Side-chain replacements in a nanobody against UPF0122 protein JM47_00055

Target, UPF0122 protein JM47_00055 from Ureaplasma diversum: MQTLDNLLYWIELFDSYFNLLTKRQVEYFRLHFFDDLSFTEIAEHLNVSKAAAFDGVEKVKKLLLKYEAALNLTIKRMKREQLYLTIEDQELVAKLKELD

Starting nanobody, numbered sequentially along the chain: QVQLQESGGGLVQAGGSLRLSCTTSGLTSVLLTMSWFRQAPGEEREFVGAISTSSGSTDYADSVKGRFTISRDNAKNTFYLQMNSLKTEDTAVYYCAAAPMFPSRSADEYAYWGQGTQVTVSS

A model of the two together, with the target as the first chain:
Amino acid sequence: MQTLDNLLYWIELFDSYFNLLTKRQVEYFRLHFFDDLSFTEIAEHLNVSKAAAFDGVEKVKKLLLKYEAALNLTIKRMKREQLYLTIEDQELVAKLKELD
Amino acid sequence: QVQLQESGGGLVQAGGSLRLSCTTSGLTSVLLTMSWFRQAPGEEREFVGAISTSSGSTDYADSVKGRFTISRDNAKNTFYLQMNSLKTEDTAVYYCAAAPMFPSRSADEYAYWGQGTQVTVSS
Repeated sequence: MQTLDNLLYWIELFDSYFNLLTKRQVEYFRLHFFDDLSFTEIAEHLNVSKAAAFDGVEKVKKLLLKYEAALNLTIKRMKREQLYLTIEDQELVAKLKELD
Repeated sequence: QVQLQESGGGLVQAGGSLRLSCTTSGLTSVLLTMSWFRQAPGEEREFVGAISTSSGSTDYADSVKGRFTISRDNAKNTFYLQMNSLKTEDTAVYYCAAAPMFPSRSADEYAYWGQGTQVTVSS
């Protein structure tokens, strides 16, 4: 489904760059994208306003896109995964993935 | 690195036509969408249209539907925006964007952008 595929892309971006985010930014991302909380529920969970919850999630999304525009780590990993599907030696693939 | 470069912008009279090109390089096999956006001074980027790289299907903003056409040339890694029946409100910087996801009309969901090409439609 088109919406589900776009969610997976955001998760791929997060997997590439979560170490560059603050602890609070990681929390906003996880509450919204993994836990599927509404902005009201995020606001209650974090004891912030609904507007702050919305802005927090939007800022994380913008940071992930900024990092990807500069570093291309996510799109490069996606290409590597395509290549891995053509490799019969799964022990080699596992070793290559350790470097990823 | 994914690189996008627009070309073909310029000055054109209202009612005229212009064709923009977007040349892509780097990791193009994983890209699923090529999109055109535009931005007039003081405005946010506005969706113009998109093409799926696999199916060739297109989507257009209502404001340009019937006047603009997106096409591709796989041999040259180039996407085109053919703009016909141009109006002064079409004046903007035009950007191409790309994604390894299905099309979105939101500029905020694209990481890979060209630098833009100016289109000016005079009355």

All structures and binding effects below are model predictions, and experiments might show something different.

Trial 1. Met101Thr, in the nanobody's CDR3 loop, gave a much poorer predicted binder than the starting design, which remained the baseline. Met101 had rested against target Asn6 and Tyr9, whereas the variant could not be placed reliably on the target. Threonine is shorter and branches close to the backbone, but there were no dependable new contacts to show why it fared badly in this sequence.

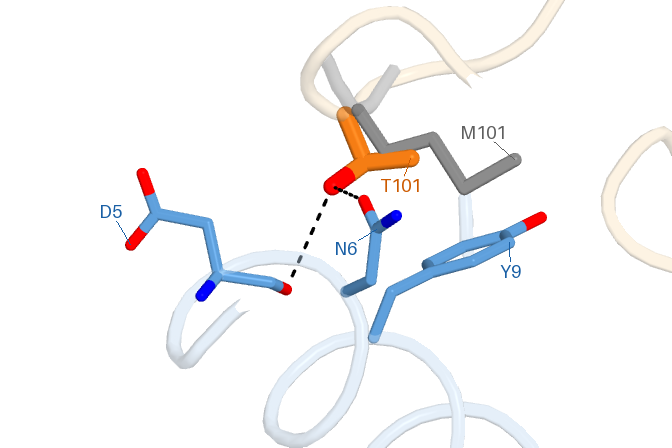
Met101Thr is shown with the old side chain in gray, the new one in orange, and target Asp5, Asn6 and Tyr9 in blue. In every panel, a dashed line is a polar contact in that particular model; the description keeps to bonds found in a majority of the models.

Trial 2. Phe102Ser + Tyr112Phe, both in CDR3, made a better predicted binder and became the baseline. Phe102 had laid its nonpolar ring against target Asp5, and serine instead hydrogen-bonded to that residue, plausibly a better match for an acidic neighbor. Phe112 gave up the tyrosine's hydrogen bond to target Glu68, but stayed against Glu68 and Ile75 and also reached Ala69. Binder Glu109 gained a hydrogen bond to target Trp10. Neither replacement could be credited alone.

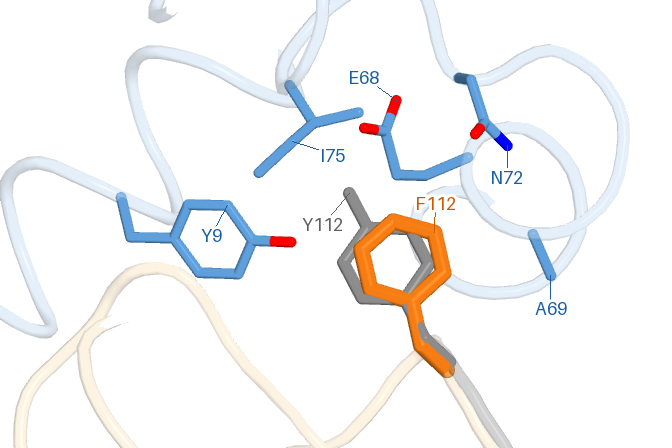
Tyr112Phe is shown with target Tyr9, Glu68, Ala69, Asn72 and Ile75.

Trial 3. Leu27Glu + Asp108Leu + Phe112Tyr produced a better predicted binder, and all three were carried forward alongside Ser102. In CDR1, Glu27 kept the leucine's contacts with target Ile75, Lys76 and Lys79, bringing a negative charge near the lysines, though no salt bridge appeared. In CDR3, Asp108 had sat close to the like charge of target Glu58; the neutral leucine only grazed Trp10, Glu58, Lys62 and Leu65, and may have relieved that repulsion. The restored Tyr112 hydrogen-bonded to target Tyr9 and Glu68. Any of these could have contributed.

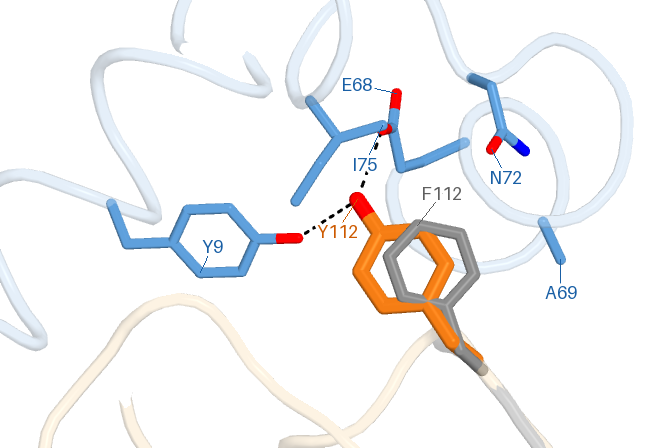
Phe112Tyr is shown with target Tyr9, Glu68, Ala69, Asn72 and Ile75.

Trial 4. With Tyr112Asn, the design was a far poorer predicted binder, and the baseline stood. The tyrosine had hydrogen-bonded to target Tyr9 and Glu68 while lying against Glu68 and Ile75. No trustworthy arrangement emerged for the variant. Asparagine can form hydrogen bonds too, but it probably lacked the reach and broad surface of an aromatic ring.

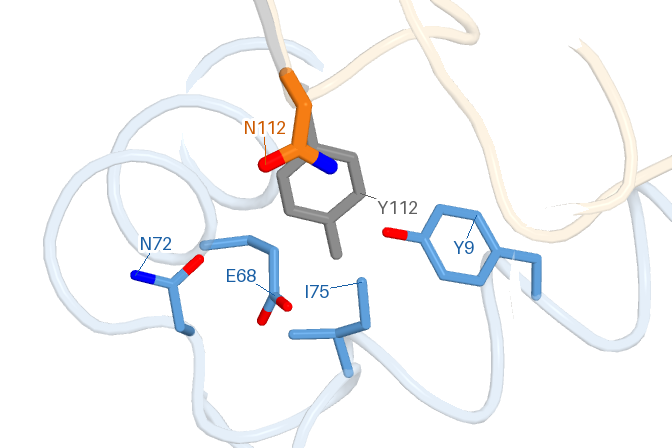
Tyr112Asn is shown beside target Tyr9, Glu68, Asn72 and Ile75.

Trial 5. Glu109Tyr, in CDR3, yielded a much poorer predicted binder and was not kept. Glu109 had formed a salt bridge with target Lys61, and it both touched and hydrogen-bonded to target Trp10. The variant's position on the target was uncertain. Tyrosine is bulkier and uncharged, so losing the carboxylate that served those partners was a likely cause.

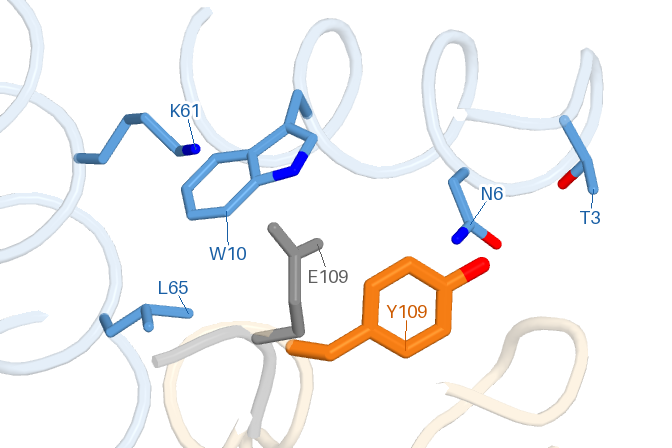
Glu109Tyr is laid onto the earlier design's pose, near target Asn6, Trp10, Lys61 and Leu65.

Trial 6. Leu31Lys + Glu109Thr + Tyr110Phe was a far poorer predicted binder, leaving the baseline unchanged. Binder Leu31, in CDR1, had only brushed target Ile75, and binder Tyr110 had been just as lightly engaged with target Leu65. Glu109 had the substantial contacts, with target Trp10 and Lys61. Its loss was the leading suspect in view of trial 5, but the variant gave no reliable complex and the other replacements could not be cleared.

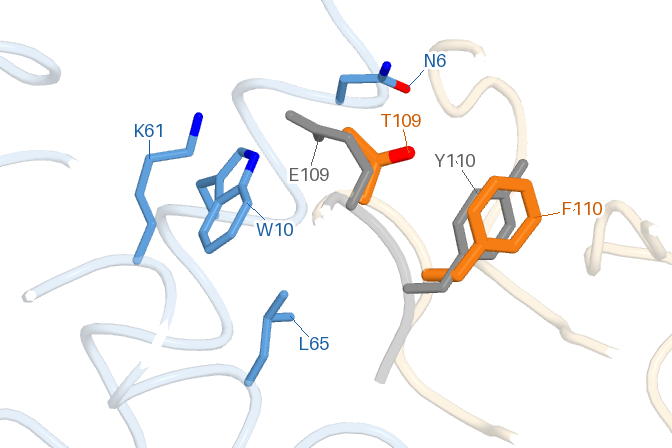
Glu109Thr + Tyr110Phe is laid onto the earlier design's pose, with target Asn6, Trp10, Lys61 and Leu65.

Trial 7. The CDR3 combination Pro100Leu + Ala111Val + Tyr112Ala gave a much poorer predicted binder and was dropped. Pro100 had nestled against target Tyr9, Ile75 and Met78, and Ala111 against target Leu65 and Glu68. The new contacts could not be determined with confidence. Alanine at 112 removed both ring and hydroxyl, while replacing the rigid proline may also have loosened the loop.

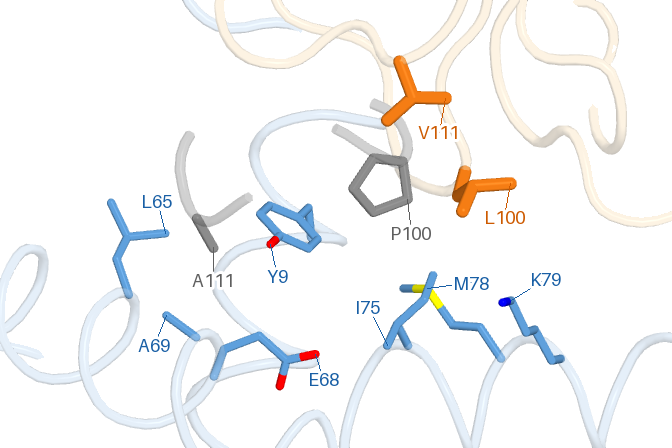
Pro100Leu + Ala111Val is shown with target Tyr9, Leu65, Glu68, Ile75 and Met78.

Trial 8. Glu27Gln + Ser29Arg + Tyr112Asn made a far poorer predicted binder, so the baseline held. In CDR1, glutamine removed the negative charge beside target Lys76 and Lys79. Ser29, which had hydrogen-bonded to target Lys79 and Gln82, became a long, positive residue that those lysines might repel. No convincing binding geometry was found. Because Tyr112Asn had been very damaging alone, this trial said little about the CDR1 replacements.

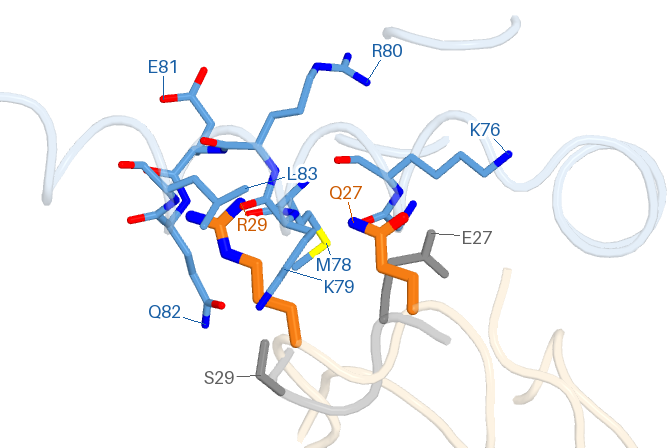
Glu27Gln + Ser29Arg is laid onto the earlier design's pose, near target Ile75, Lys76, Lys79 and Gln82.

Trial 9. Ser29Gly + Leu108Glu + Glu109Pro resulted in a much poorer predicted binder and was discarded. The nanobody sat differently on the target. Pro109 lay against target Ala52 and Asp55 instead of the glutamate's partners, Trp10 and Lys61, and neither Gly29 nor Glu108 kept a consistent contact. Removing the serine hydroxyl and the carboxylate at 109 may have undermined the original arrangement, although the three effects were not separable.

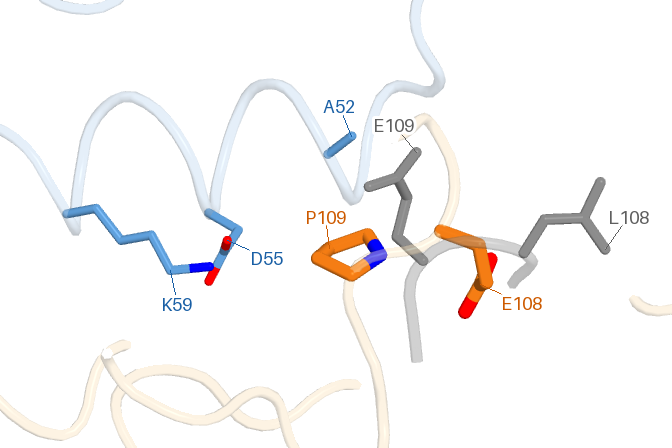
Leu108Glu + Glu109Pro is shown with the old binder laid onto the new pose, beside target Ala52, Asp55 and Lys59.

Trial 10. After Ser29Asn + Ala111Tyr + Tyr112Val, the design was a far poorer predicted binder, and none of the three was retained. The variant had no dependable placement. Valine could not reproduce the side-chain hydrogen bonds of Tyr112 to target Tyr9 and Glu68, and a tyrosine one position earlier evidently did not rescue the design. The larger residues at 29 and 111 might also have crowded their target neighbors, such as Lys79 and Leu65 respectively.

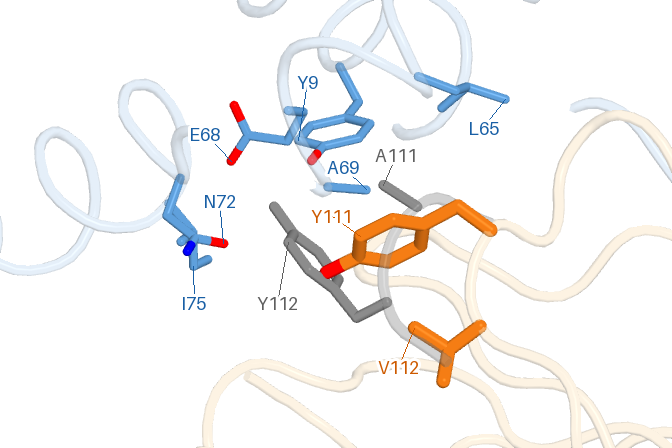
Ala111Tyr + Tyr112Val is shown with target Tyr9, Leu65, Glu68, Ala69 and Ile75.

Trial 11. Met101Thr gave a better predicted binder and entered the baseline. Threonine kept the methionine's contacts with target Asn6 and Tyr9 and added Asp5, while the backbone hydrogen bond of binder Ser102 moved from target Asn6 to Asp5. The same replacement had been very harmful in trial 1, before Glu27, Ser102 and Leu108 were present. The neighboring serine may have let the loop settle in a way that suited threonine, though that pairing was not isolated. The value of a replacement thus depended on the surrounding sequence.

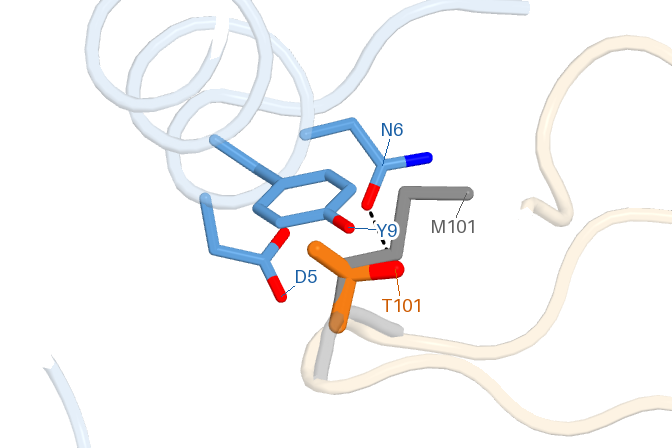
Met101Thr is shown beside target Asp5, Asn6 and Tyr9.

Trial 12. Val30Leu + Leu108Asp was a poorer predicted binder than the new baseline and was set aside. In CDR1, Leu30 touched the same target residues as valine: Ile75, Met78, Lys79 and Gln82. However, binder Ser29 lost its hydrogen bonds to target Gln82, suggesting that the extra bulk shifted the loop. Leu108 had leaned on target Lys62, whereas aspartate only skimmed Lys62 and Leu65. Binder Thr101 also lost target Asp5, while Ser102 picked up target Gln2. Either replacement could have caused the decline.

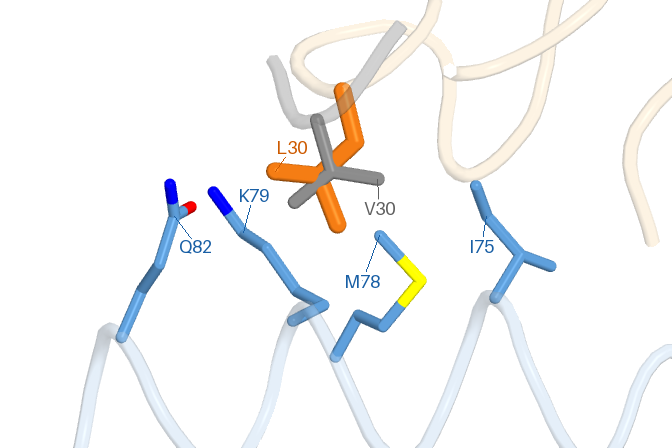
Val30Leu is shown with target Ile75, Met78, Lys79 and Gln82.

Trial 13. Thr101Ile + Leu108Val led to a poorer predicted binder, and the baseline stayed. Ile101 retained target Asn6 and Tyr9 but lost Asp5, and the shorter Val108 made only glancing contact with target Trp10, Glu58, Lys62 and Leu65. The backbone hydrogen bond between binder Ser102 and target Asp5 disappeared, as did the bond between binder Tyr112 and target Tyr9. In this background, the small, polar threonine may have suited Asp5 better than isoleucine did, but the valine could also have been responsible.

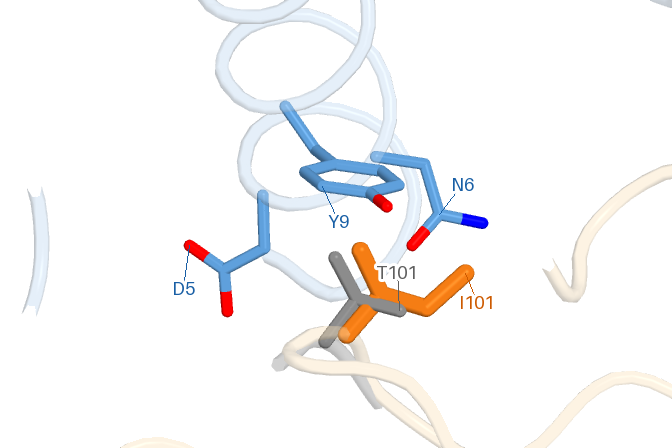
Thr101Ile is shown with target Asp5, Asn6 and Tyr9.

Trial 14. Glu27Trp made a much poorer predicted binder and was not adopted. Tryptophan kept the glutamate's contacts with target Lys76 and Lys79 and added Ile75. That isoleucine also gained contact with binder Leu31 and lost it with binder Pro100. Touching more of the target from position 27 did not help, perhaps because a bulky neutral ring had replaced a charge complementary to the lysines. The contacts alone did not explain the size of the drop.

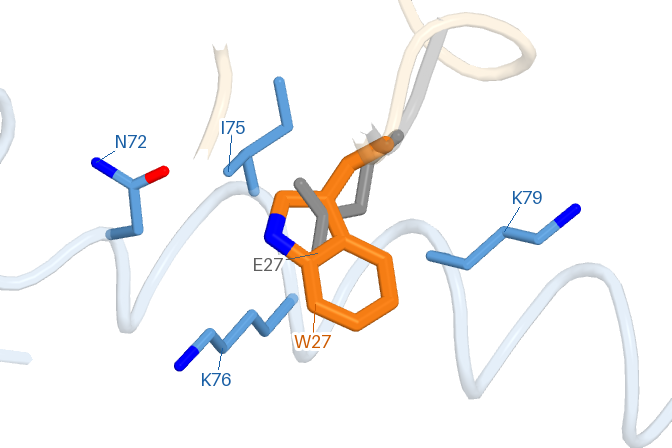
Glu27Trp is shown with target Asn72, Ile75, Lys76 and Lys79.

Trial 15. Tyr112Phe gave a far poorer predicted binder, so tyrosine remained. The replacement removed only the hydroxyl, the side chain's means of hydrogen bonding to target Tyr9 and Glu68, yet the variant could no longer be positioned reliably. Phenylalanine had been part of an improvement in trial 2, where the tyrosine it replaced had no bond to Tyr9. The hydroxyl may have mattered more in the later baseline, or Phe102Ser may have masked its loss earlier.

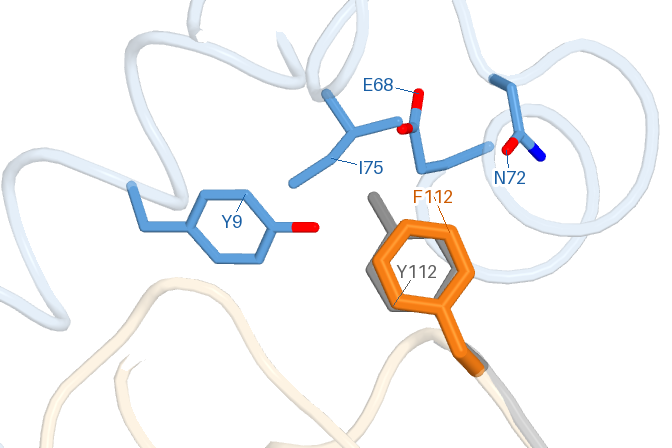
Tyr112Phe is laid onto the earlier design's pose, with target Tyr9, Glu68, Asn72 and Ile75.

Trial 16. With Glu109Ala, the design became a much poorer predicted binder, and the glutamate was kept. Alanine could supply neither the salt bridge to target Lys61 nor the side-chain hydrogen bond to target Trp10, and the modelled complex was unreliable. Since both a small residue here and a large one in trial 5 did badly, the missing carboxylate was a likelier explanation than crowding.

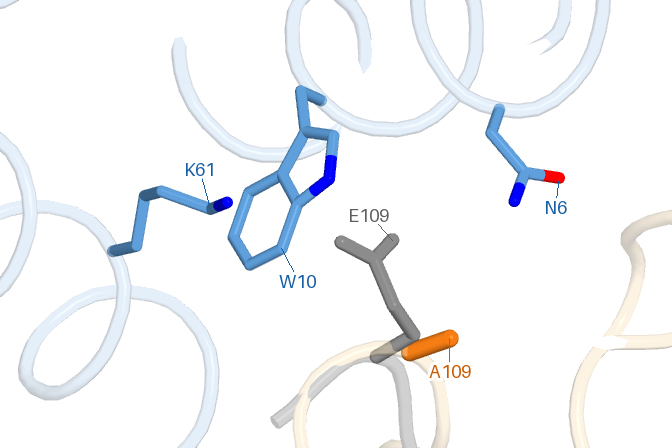
Glu109Ala is laid onto the earlier design's pose, beside target Asn6, Trp10 and Lys61.

Trial 17. Glu27Val produced a poorer predicted binder and left the baseline in place. Valine touched target Ile75 and Lys79 but no longer reached Lys76. Binder Ser29 lost its backbone hydrogen bond to target Gln82, and target Ile75 again exchanged binder Pro100 for Leu31. Together with trial 14, this suggested that an acidic residue suited the lysine-rich patch better than a hydrophobic one.

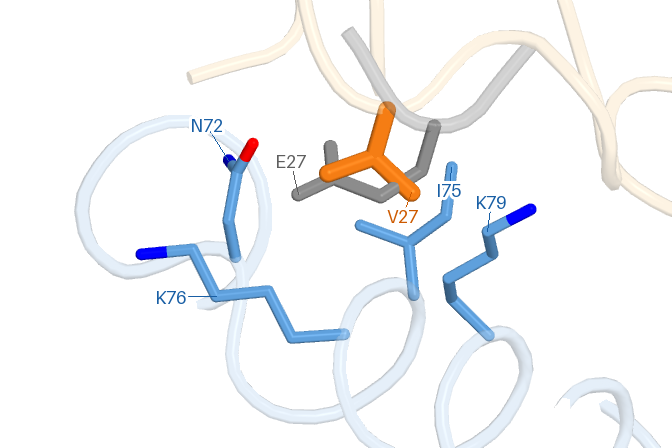
Glu27Val is shown with target Asn72, Ile75, Lys76 and Lys79.

The best design overall was the baseline set in trial 11, which differed from the start by Leu27Glu + Met101Thr + Phe102Ser + Asp108Leu. It was a far better predicted binder than the starting nanobody, and its interface was modelled with confidence.

Final sequence: QVQLQESGGGLVQAGGSLRLSCTTSGETSVLLTMSWFRQAPGEEREFVGAISTSSGSTDYADSVKGRFTISRDNAKNTFYLQMNSLKTEDTAVYYCAAAPTSPSRSALEYAYWGQGTQVTVSS

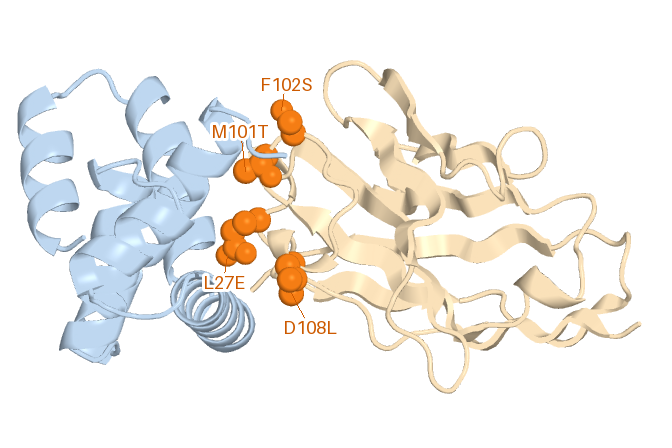
The whole final complex is shown with the target in pale blue, the binder in pale orange, and the side chains that differ from the start as orange spheres.

Against this largely helical site, the predictions most clearly favored two CDR3 residues: glutamate at 109, paired with target Trp10 and Lys61, and tyrosine at 112, lying against target Ile75 and hydrogen-bonding to Tyr9 and Glu68. Every single replacement at either position carried a large predicted cost. In CDR1, they favored glutamate at 27, beside target Lys76 and Lys79, over valine and especially tryptophan.

Other preferences were less certain. Small hydroxyl-bearing residues at 101 and 102 were favored near target Asp5, but Thr101 helped only once Glu27, Ser102 and Leu108 were in place. Support for leucine at 108 against target Lys62, serine at 29 bonded to target Lys79 and Gln82, and the compact binder residues Val30, Pro100 and Ala111 came only from combined replacements. Framework Gln1 and Val2 hydrogen-bonded to target Asn72 but were never varied. On the whole, the predictions favored keeping the compact residues small and avoiding an acid at 108, a hydrophobic side chain at 27, and above all the loss of Glu109 or Tyr112.